# Side-chain replacements in a nanobody against dihydrofolate reductase

The target is dihydrofolate reductase from Pseudomonadota.

Target sequence: MSFKRPKLMMIVAMAKNRMIGKDNQMPWHLPDDLKYFKAQTLNKPVIMGRKTFESIGARPLPNRPNLVISRNPDFQAEGIQVFDSVELAIESVAEADEVVIMGGAQLYAQWLDKVDRLLITEVDAAPEGDAFFPVIDRQAWREVSRQHHPADARHPFAFDFVEYHKRT

Starting nanobody, numbered sequentially along the chain: QVQLVESGGGLVQPGGSLRLSCAASGFTLSDYLSSWVRQAPGEGFEWVSSIRGGRVFKDGDSAKGRFTTSRDDAKNTLYLQMSNLQPEDTGVYYCATTELITPEEVLVSWGQGTQVTVSS

Folding the sequences together gives this model.
């Protein structure tokens, strides 16, 4: 029996100023970022707050366990598991190789220093907002890859797919 | 037929103002995410602002908030009020609307663009 916990990662799309929302909305829709998100999280348990679950249409992401954090004991939806803490959610999938935290802002802030890697889509915009990804300390995090996606007919905004690993 | 027509561009001196319009037909503009995007000569597209429902998203880093975005639902028209224009604001300004077909598929409709030239 292994005593290792799963690796933890975060995935997020954020603007250059780390903005991730205003009134629970974004100024963009990026279909190729959604495709990247689905590919990167396929077959991995995903942990999200209740508001994030609602923002993706209140439907579970297929082909992966959906673990939703809510302190409301009456909250439930078909196809998800509900926990009142991230720790309990991680325990429920202790056999997984890697677990994904996909927001919102409170979960990112609470767990950034506890995860092993970050997949960040850095959108080429700096909108004003009220929700932000926490500051990424570059002494604690190393950029290991960056792939540029230009703006095009379906994407009014350019963006980069970026991976960071926690420095040892 | 879905159509977006930009207007209001032109030649202006530094410090000047312009109001760009984007008239929509064939759909109700307020039902979609609408954006202003610009392209300077030889450059890629740069996001300027967006509006969704009653919420405006504007560039917090571009030059002190010199641009104001609004929508007139009665006229089905998107506006970009530009003030204190500088030479780096020169480019073609487009409006775009995004319709979500599925979570994985969008339809973006583009106008033809309107030229803004800031030159002494």

All structures and binding effects described here are inferred by computation, not observed in experiments.

## CDR2 and the target loop around P27

The first candidate carries S50->I + R55->N + F57->M. In the starting binder, S50 hydrogen-bonds to the backbone of target P27, R55 forms a salt bridge with target D23, and F57 lies against target M19, K22, Q25, M26 and P27. Introducing these replacements decreases predicted affinity, so the starting design remains the parent. The binder shifts, with I50 meeting target P156 and F157, N55 meeting target K22, and M57 meeting target P27 and P127. Losing the polar anchors and the ring together probably loosens its hold on the loop.

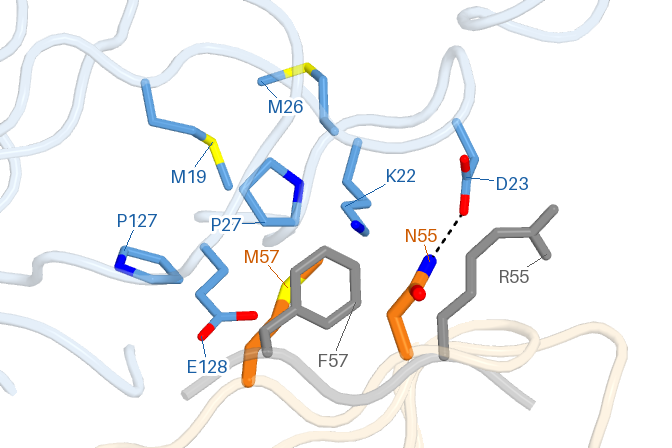
F57->M and R55->N near target K22, D23 and P27, with old side chains gray, new ones orange and target residues blue. The close-ups each come from a single predicted structure, whose polar contacts are dashed; the text counts only contacts that most of the models share.

The next candidate, L33->M + F57->V, alters the same ring and a CDR1 leucine that rests on target P27 and W28. The effect on predicted binding is strongly negative, and the parent is kept. No reliable bound arrangement emerges, so new contacts cannot be assigned. Valine may be too short to cover the loop, although the methionine could share responsibility.

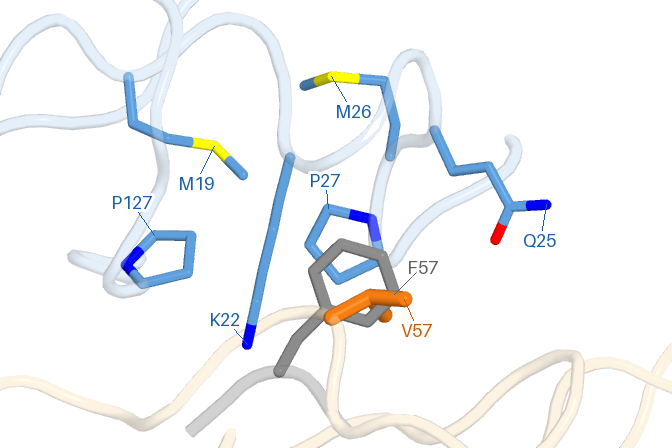
F57->V, overlaid on the parent's pose, near target M19, M26 and P27.

S35->Y + R55->Q replaces a serine that only grazes target P27 and F157, along with the arginine paired with target D23. This candidate is predicted to bind more strongly and becomes the parent. Binder Y35 packs against target W28, P156 and F157 and hydrogen-bonds to the backbone of target H29, while Q55 touches target K22 and hydrogen-bonds to D23. Elsewhere, binder K58 loses its backbone bond to target E128, and binder E104 moves its salt bridge from target K38 to R64. The tyrosine plausibly fills space that serine leaves empty, but neither replacement is tested alone.

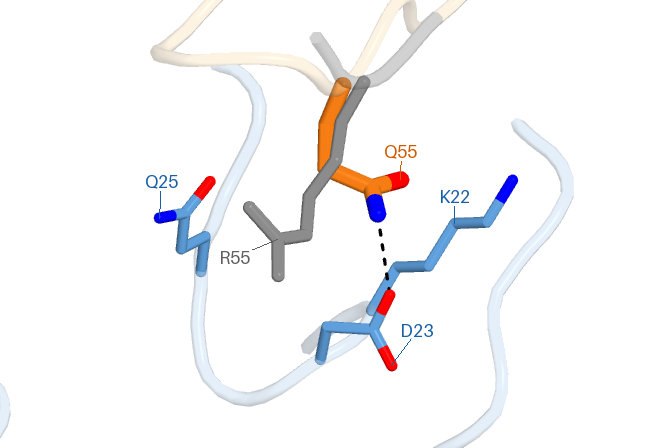
R55->Q beside target K22, D23 and Q25.

In S50->L + T98->V, both original residues make hydrogen bonds, S50 to the backbone of target P27 and T98 to target H29. Introducing the pair sharply lowers computed affinity, and it is discarded. The model cannot place this binder with confidence. A likely explanation is that aliphatic side chains cannot stand in for hydroxyl groups, and leucine may also crowd the loop.

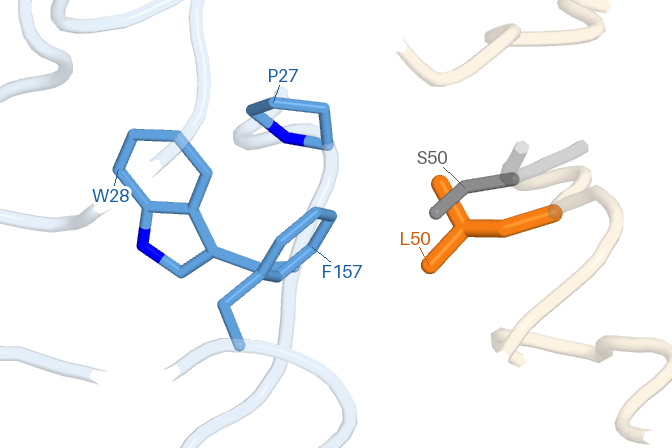
S50->L with target P27, W28 and F157.

F57->D + E104->R changes the ring covering the target loop and a CDR3 glutamate that contacts target K38 and L61 and pairs with R64. The modelled effect on binding is strongly negative, leaving the parent in place. No dependable complex is available to inspect. Aspartate would bring charge onto a largely nonpolar patch, and arginine would face basic residues, so either could be costly.

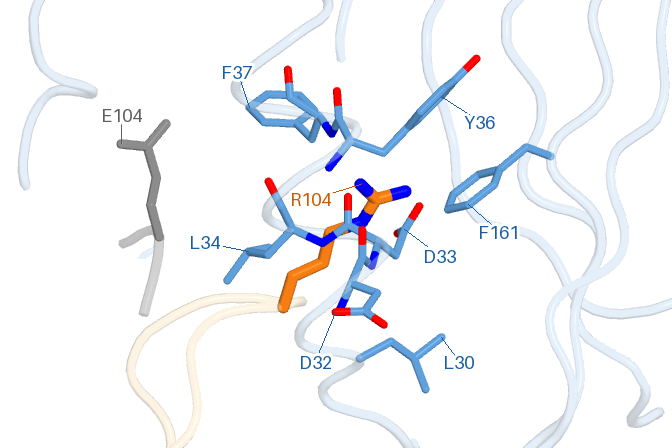
E104->R, superimposed on the parent's pose, near target D32, D33, L34 and F37.

F57->Y + D59->M adds a hydroxyl to the same ring and replaces an aspartate at the fringe of target A125, A126 and P127. This candidate is expected to bind more weakly than the parent and is set aside. Binder Y57 keeps only target P27 among the ring's former partners, and M59 finds no lasting contact. The patch may have no room for the hydroxyl, though the contribution of M59 is unresolved.

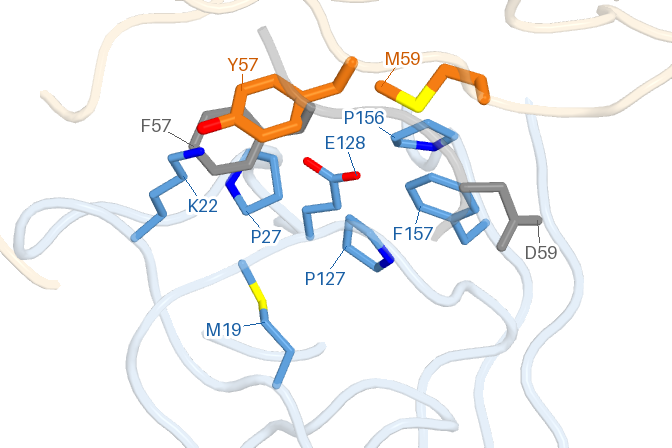
F57->Y + D59->M near target M19, K22, P27 and P127.

S50->G + F57->M + T102->E involves the serine bonded to target P27, the neighbouring ring, and a threonine that brushes target R59. Together these replacements greatly decrease predicted affinity, and none is retained. The binder's position is too uncertain to yield contacts. Glycine lacks the hydroxyl and methionine lacks a flat face, which may again undermine recognition of the loop.

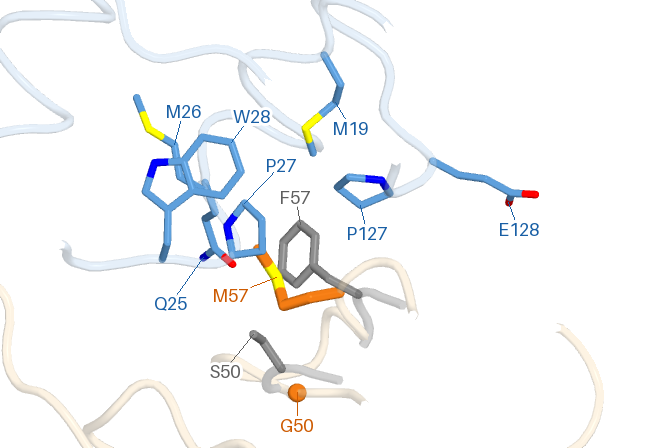
F57->M and S50->G, laid onto the parent's pose, near target M19, M26, P27 and W28.

F57->V + K58->L exchanges the ring and the adjacent lysine, which now only skims target A126, P127 and E128. The computed effect on binding is negative, so the parent stands. Binder L58 reaches target K22, P27 and P127, but V57 scarcely meets target K22, and binder S50 loses its hydrogen bond. The leucine's packing apparently does not make up for what is lost around it.

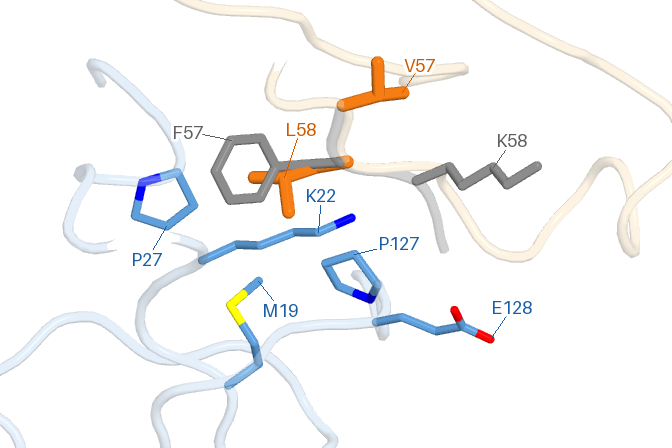
F57->V + K58->L near target K22, P27 and P127, with the parent laid onto the new pose.

## CDR1, CDR3 and the target surface from W28 to K38

L33->F + D59->E enlarges a leucine lying on target P27, W28 and H29 and lengthens the aspartate near target A125 to P127. The candidate is predicted to bind more weakly than the parent and is not carried forward. Binder F33 adds a contact with target M26, while E59 remains peripheral. However, binder S50 no longer packs against target P27, and binder F57 loses target M19. The larger residue may gain its contact by displacing its neighbours.

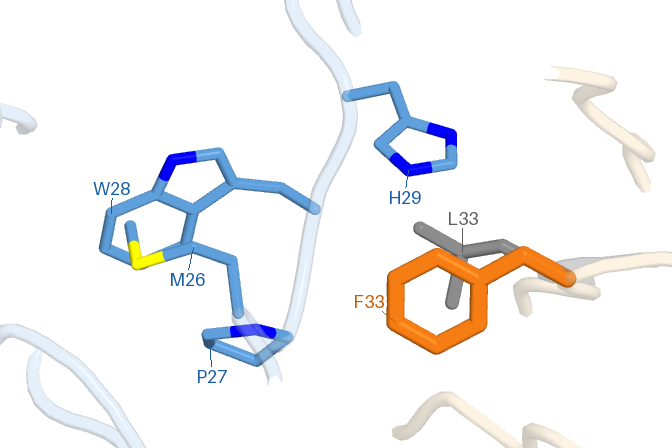
L33->F against target M26, P27, W28 and H29.

T102->S + V106->A trims two CDR3 residues, the threonine close to target R59 and a valine seated on target H29, P31 and L34. Introducing them increases predicted affinity, and this candidate becomes the parent. Binder S102 has no persistent partner, A106 only grazes the valine's former site, and R52 loses its bond to the backbone of target M26. These contacts do not explain the gain, although smaller side chains might let CDR3 settle with less strain.

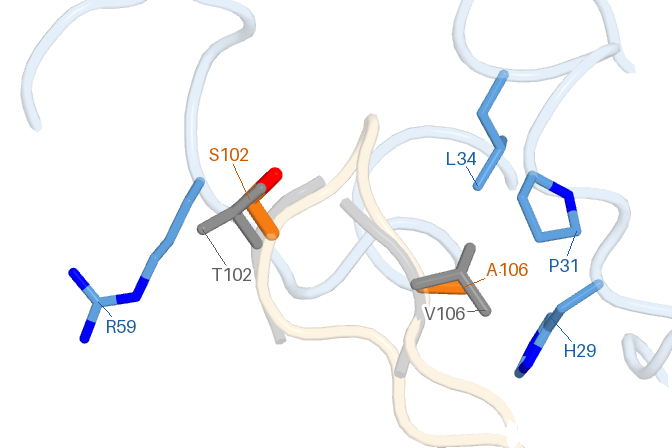
T102->S + V106->A with target H29, P31, L34 and R59.

Y35->K + A106->F replaces the tyrosine held among target W28, H29, P156 and F157, and the alanine near target P31. The effect on modelled binding is strongly negative, and the parent is unchanged. No convincing placement is found. Lysine would probably bury a charge in an aromatic pocket, and phenylalanine may be too bulky beside the target helix, but the two effects cannot be separated.

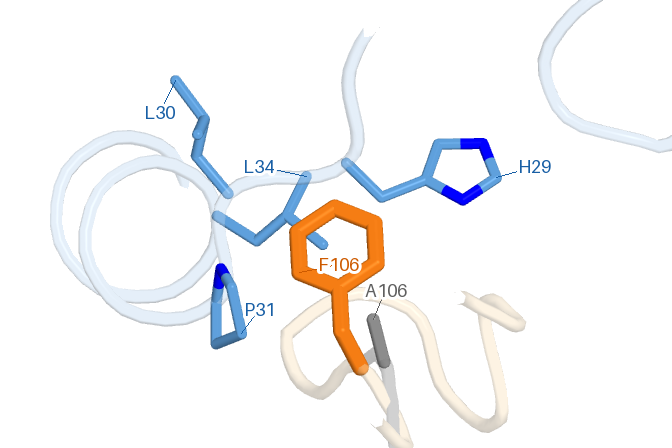
A106->F, overlaid on the parent's pose, near target H29, L30, P31 and L34.

## CDR3 at the target helix, and the interface margins

In G54->N + K58->S + P103->E, the glycine has no stable target contact, the lysine lies loosely by target A126 to E128, and the proline rests on target I56 and L61. This candidate is computed to bind more strongly and becomes the parent. Binder E103 packs against target L34 and forms a salt bridge with K38, while N54 remains unengaged. The backbone of binder S58 bonds to that of target E128, as K58 does in the starting design. Binder R52 also gains bonds to the target backbone at M26 and W28, and the backbone of binder V56 bonds to target K22. Charge pairing and a better seated CDR2 may both contribute.

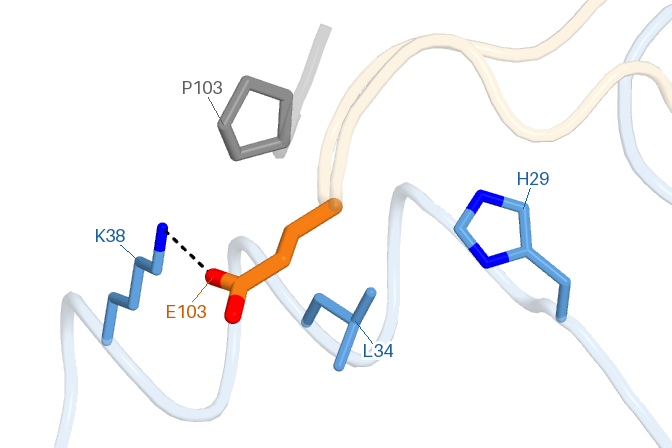
P103->E near target H29, L34 and K38, with the parent laid onto the new pose.

S34->T + E103->P changes a serine with no regular target partner and the glutamate engaging target L34 and K38. Introducing the pair decreases expected affinity, so the parent is retained. Binder T34 stays out of contact, and P103 lies on target L61 with no salt bridge. The bonds from binder R52 to target W28 and from binder V56 to target K22 also disappear, suggesting that the change is felt as far away as CDR2.

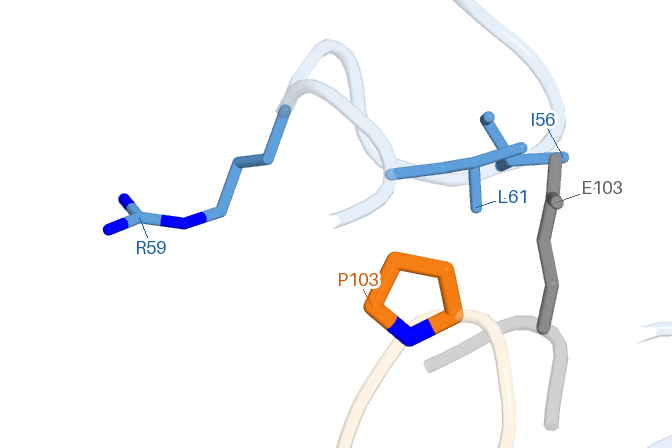
E103->P near target I56, R59 and L61, with the parent superimposed on the new pose.

L29->F + S34->T alters two binder CDR1 residues, neither of which consistently touches the target. The predicted effect on binding is about neutral, and the parent is kept. Neither new side chain engages the target. Binder T34 therefore seems tolerated, which points to the proline as the likelier cause of the preceding loss.

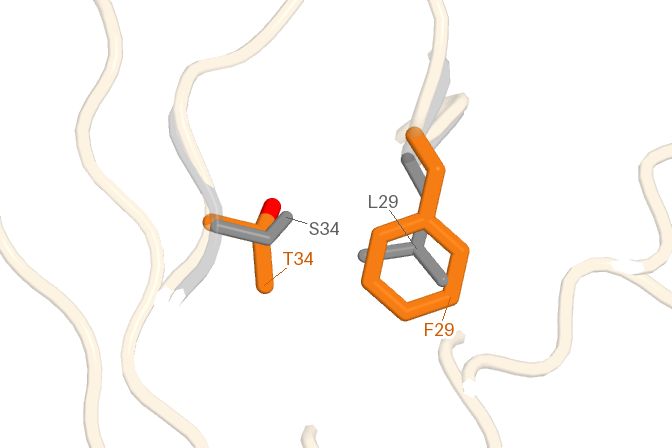
L29->F + S34->T, with no target residue near enough to be drawn.

E103->P + A106->V restores two starting residues, replacing the glutamate paired with target K38 and the alanine that now rests on target P31. This candidate is predicted to bind more weakly than the parent and is dropped. Binder V106 covers target H29, P31 and L34, but P103 makes only glancing contacts, and the same CDR2 bonds to target W28 and K22 are lost. The recurrence supports a role for glutamate at binder position 103, which the valine's wider packing does not appear to offset.

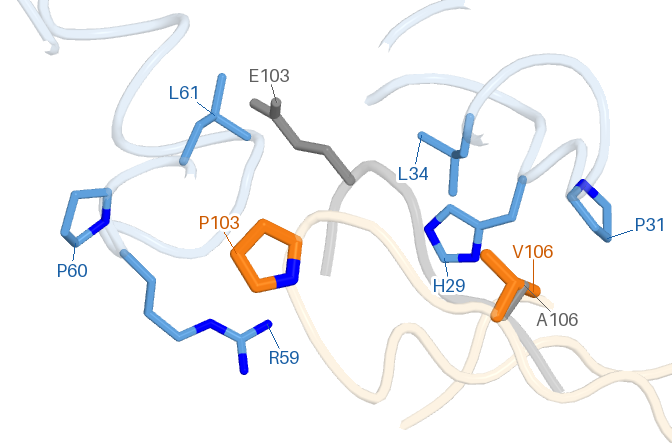
E103->P + A106->V near target H29, P31, L34 and L61, with the parent laid onto the new pose.

## The interface as a whole

The best design carries S35->Y + G54->N + R55->Q + K58->S + T102->S + P103->E + V106->A. It is predicted to bind far better than the starting nanobody, and its interface is modelled with confidence.

Final sequence: QVQLVESGGGLVQPGGSLRLSCAASGFTLSDYLSYWVRQAPGEGFEWVSSIRGNQVFSDGDSAKGRFTTSRDDAKNTLYLQMSNLQPEDTGVYYCATTELISEEEALVSWGQGTQVTVSS

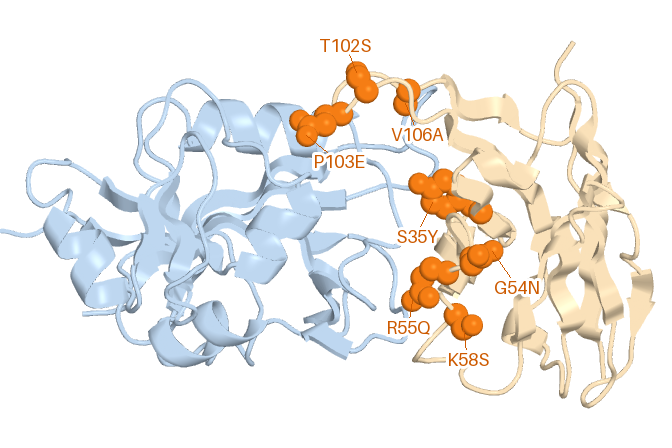
The final complex, with the target pale blue, the binder pale orange and side chains that differ from the start as orange spheres.

The predictions favor a binder that holds the target loop around P27 with aromatic side chains and hydrogen bonds to its backbone. Binder F57 covers the patch formed by target M19, K22 and Q25 to P27, while binder Y35 fits among target W28, P156 and F157. Every candidate that replaces either ring fares worse, although always alongside other replacements. Around the rings, the favored binder has leucine at 33, a small hydroxyl-bearing residue at 50, and hydrogen-bond donors at 52 and 55. Its framework residues W47 and W110 add packing on target F157 and P156, and its backbone at 58 and 60 pairs with target E128 and A126.

In CDR3, the predictions favor glutamates at 103 and 104 facing target K38, T98 and L100 against target H29, and small residues at 102 and 106, which improve the design as a pair. They disfavor combinations that put charge in the aromatic sites, remove the hydroxyl at 50, turn a positive residue toward the basic helix, restore proline at 103, or add bulk at 33 or 106.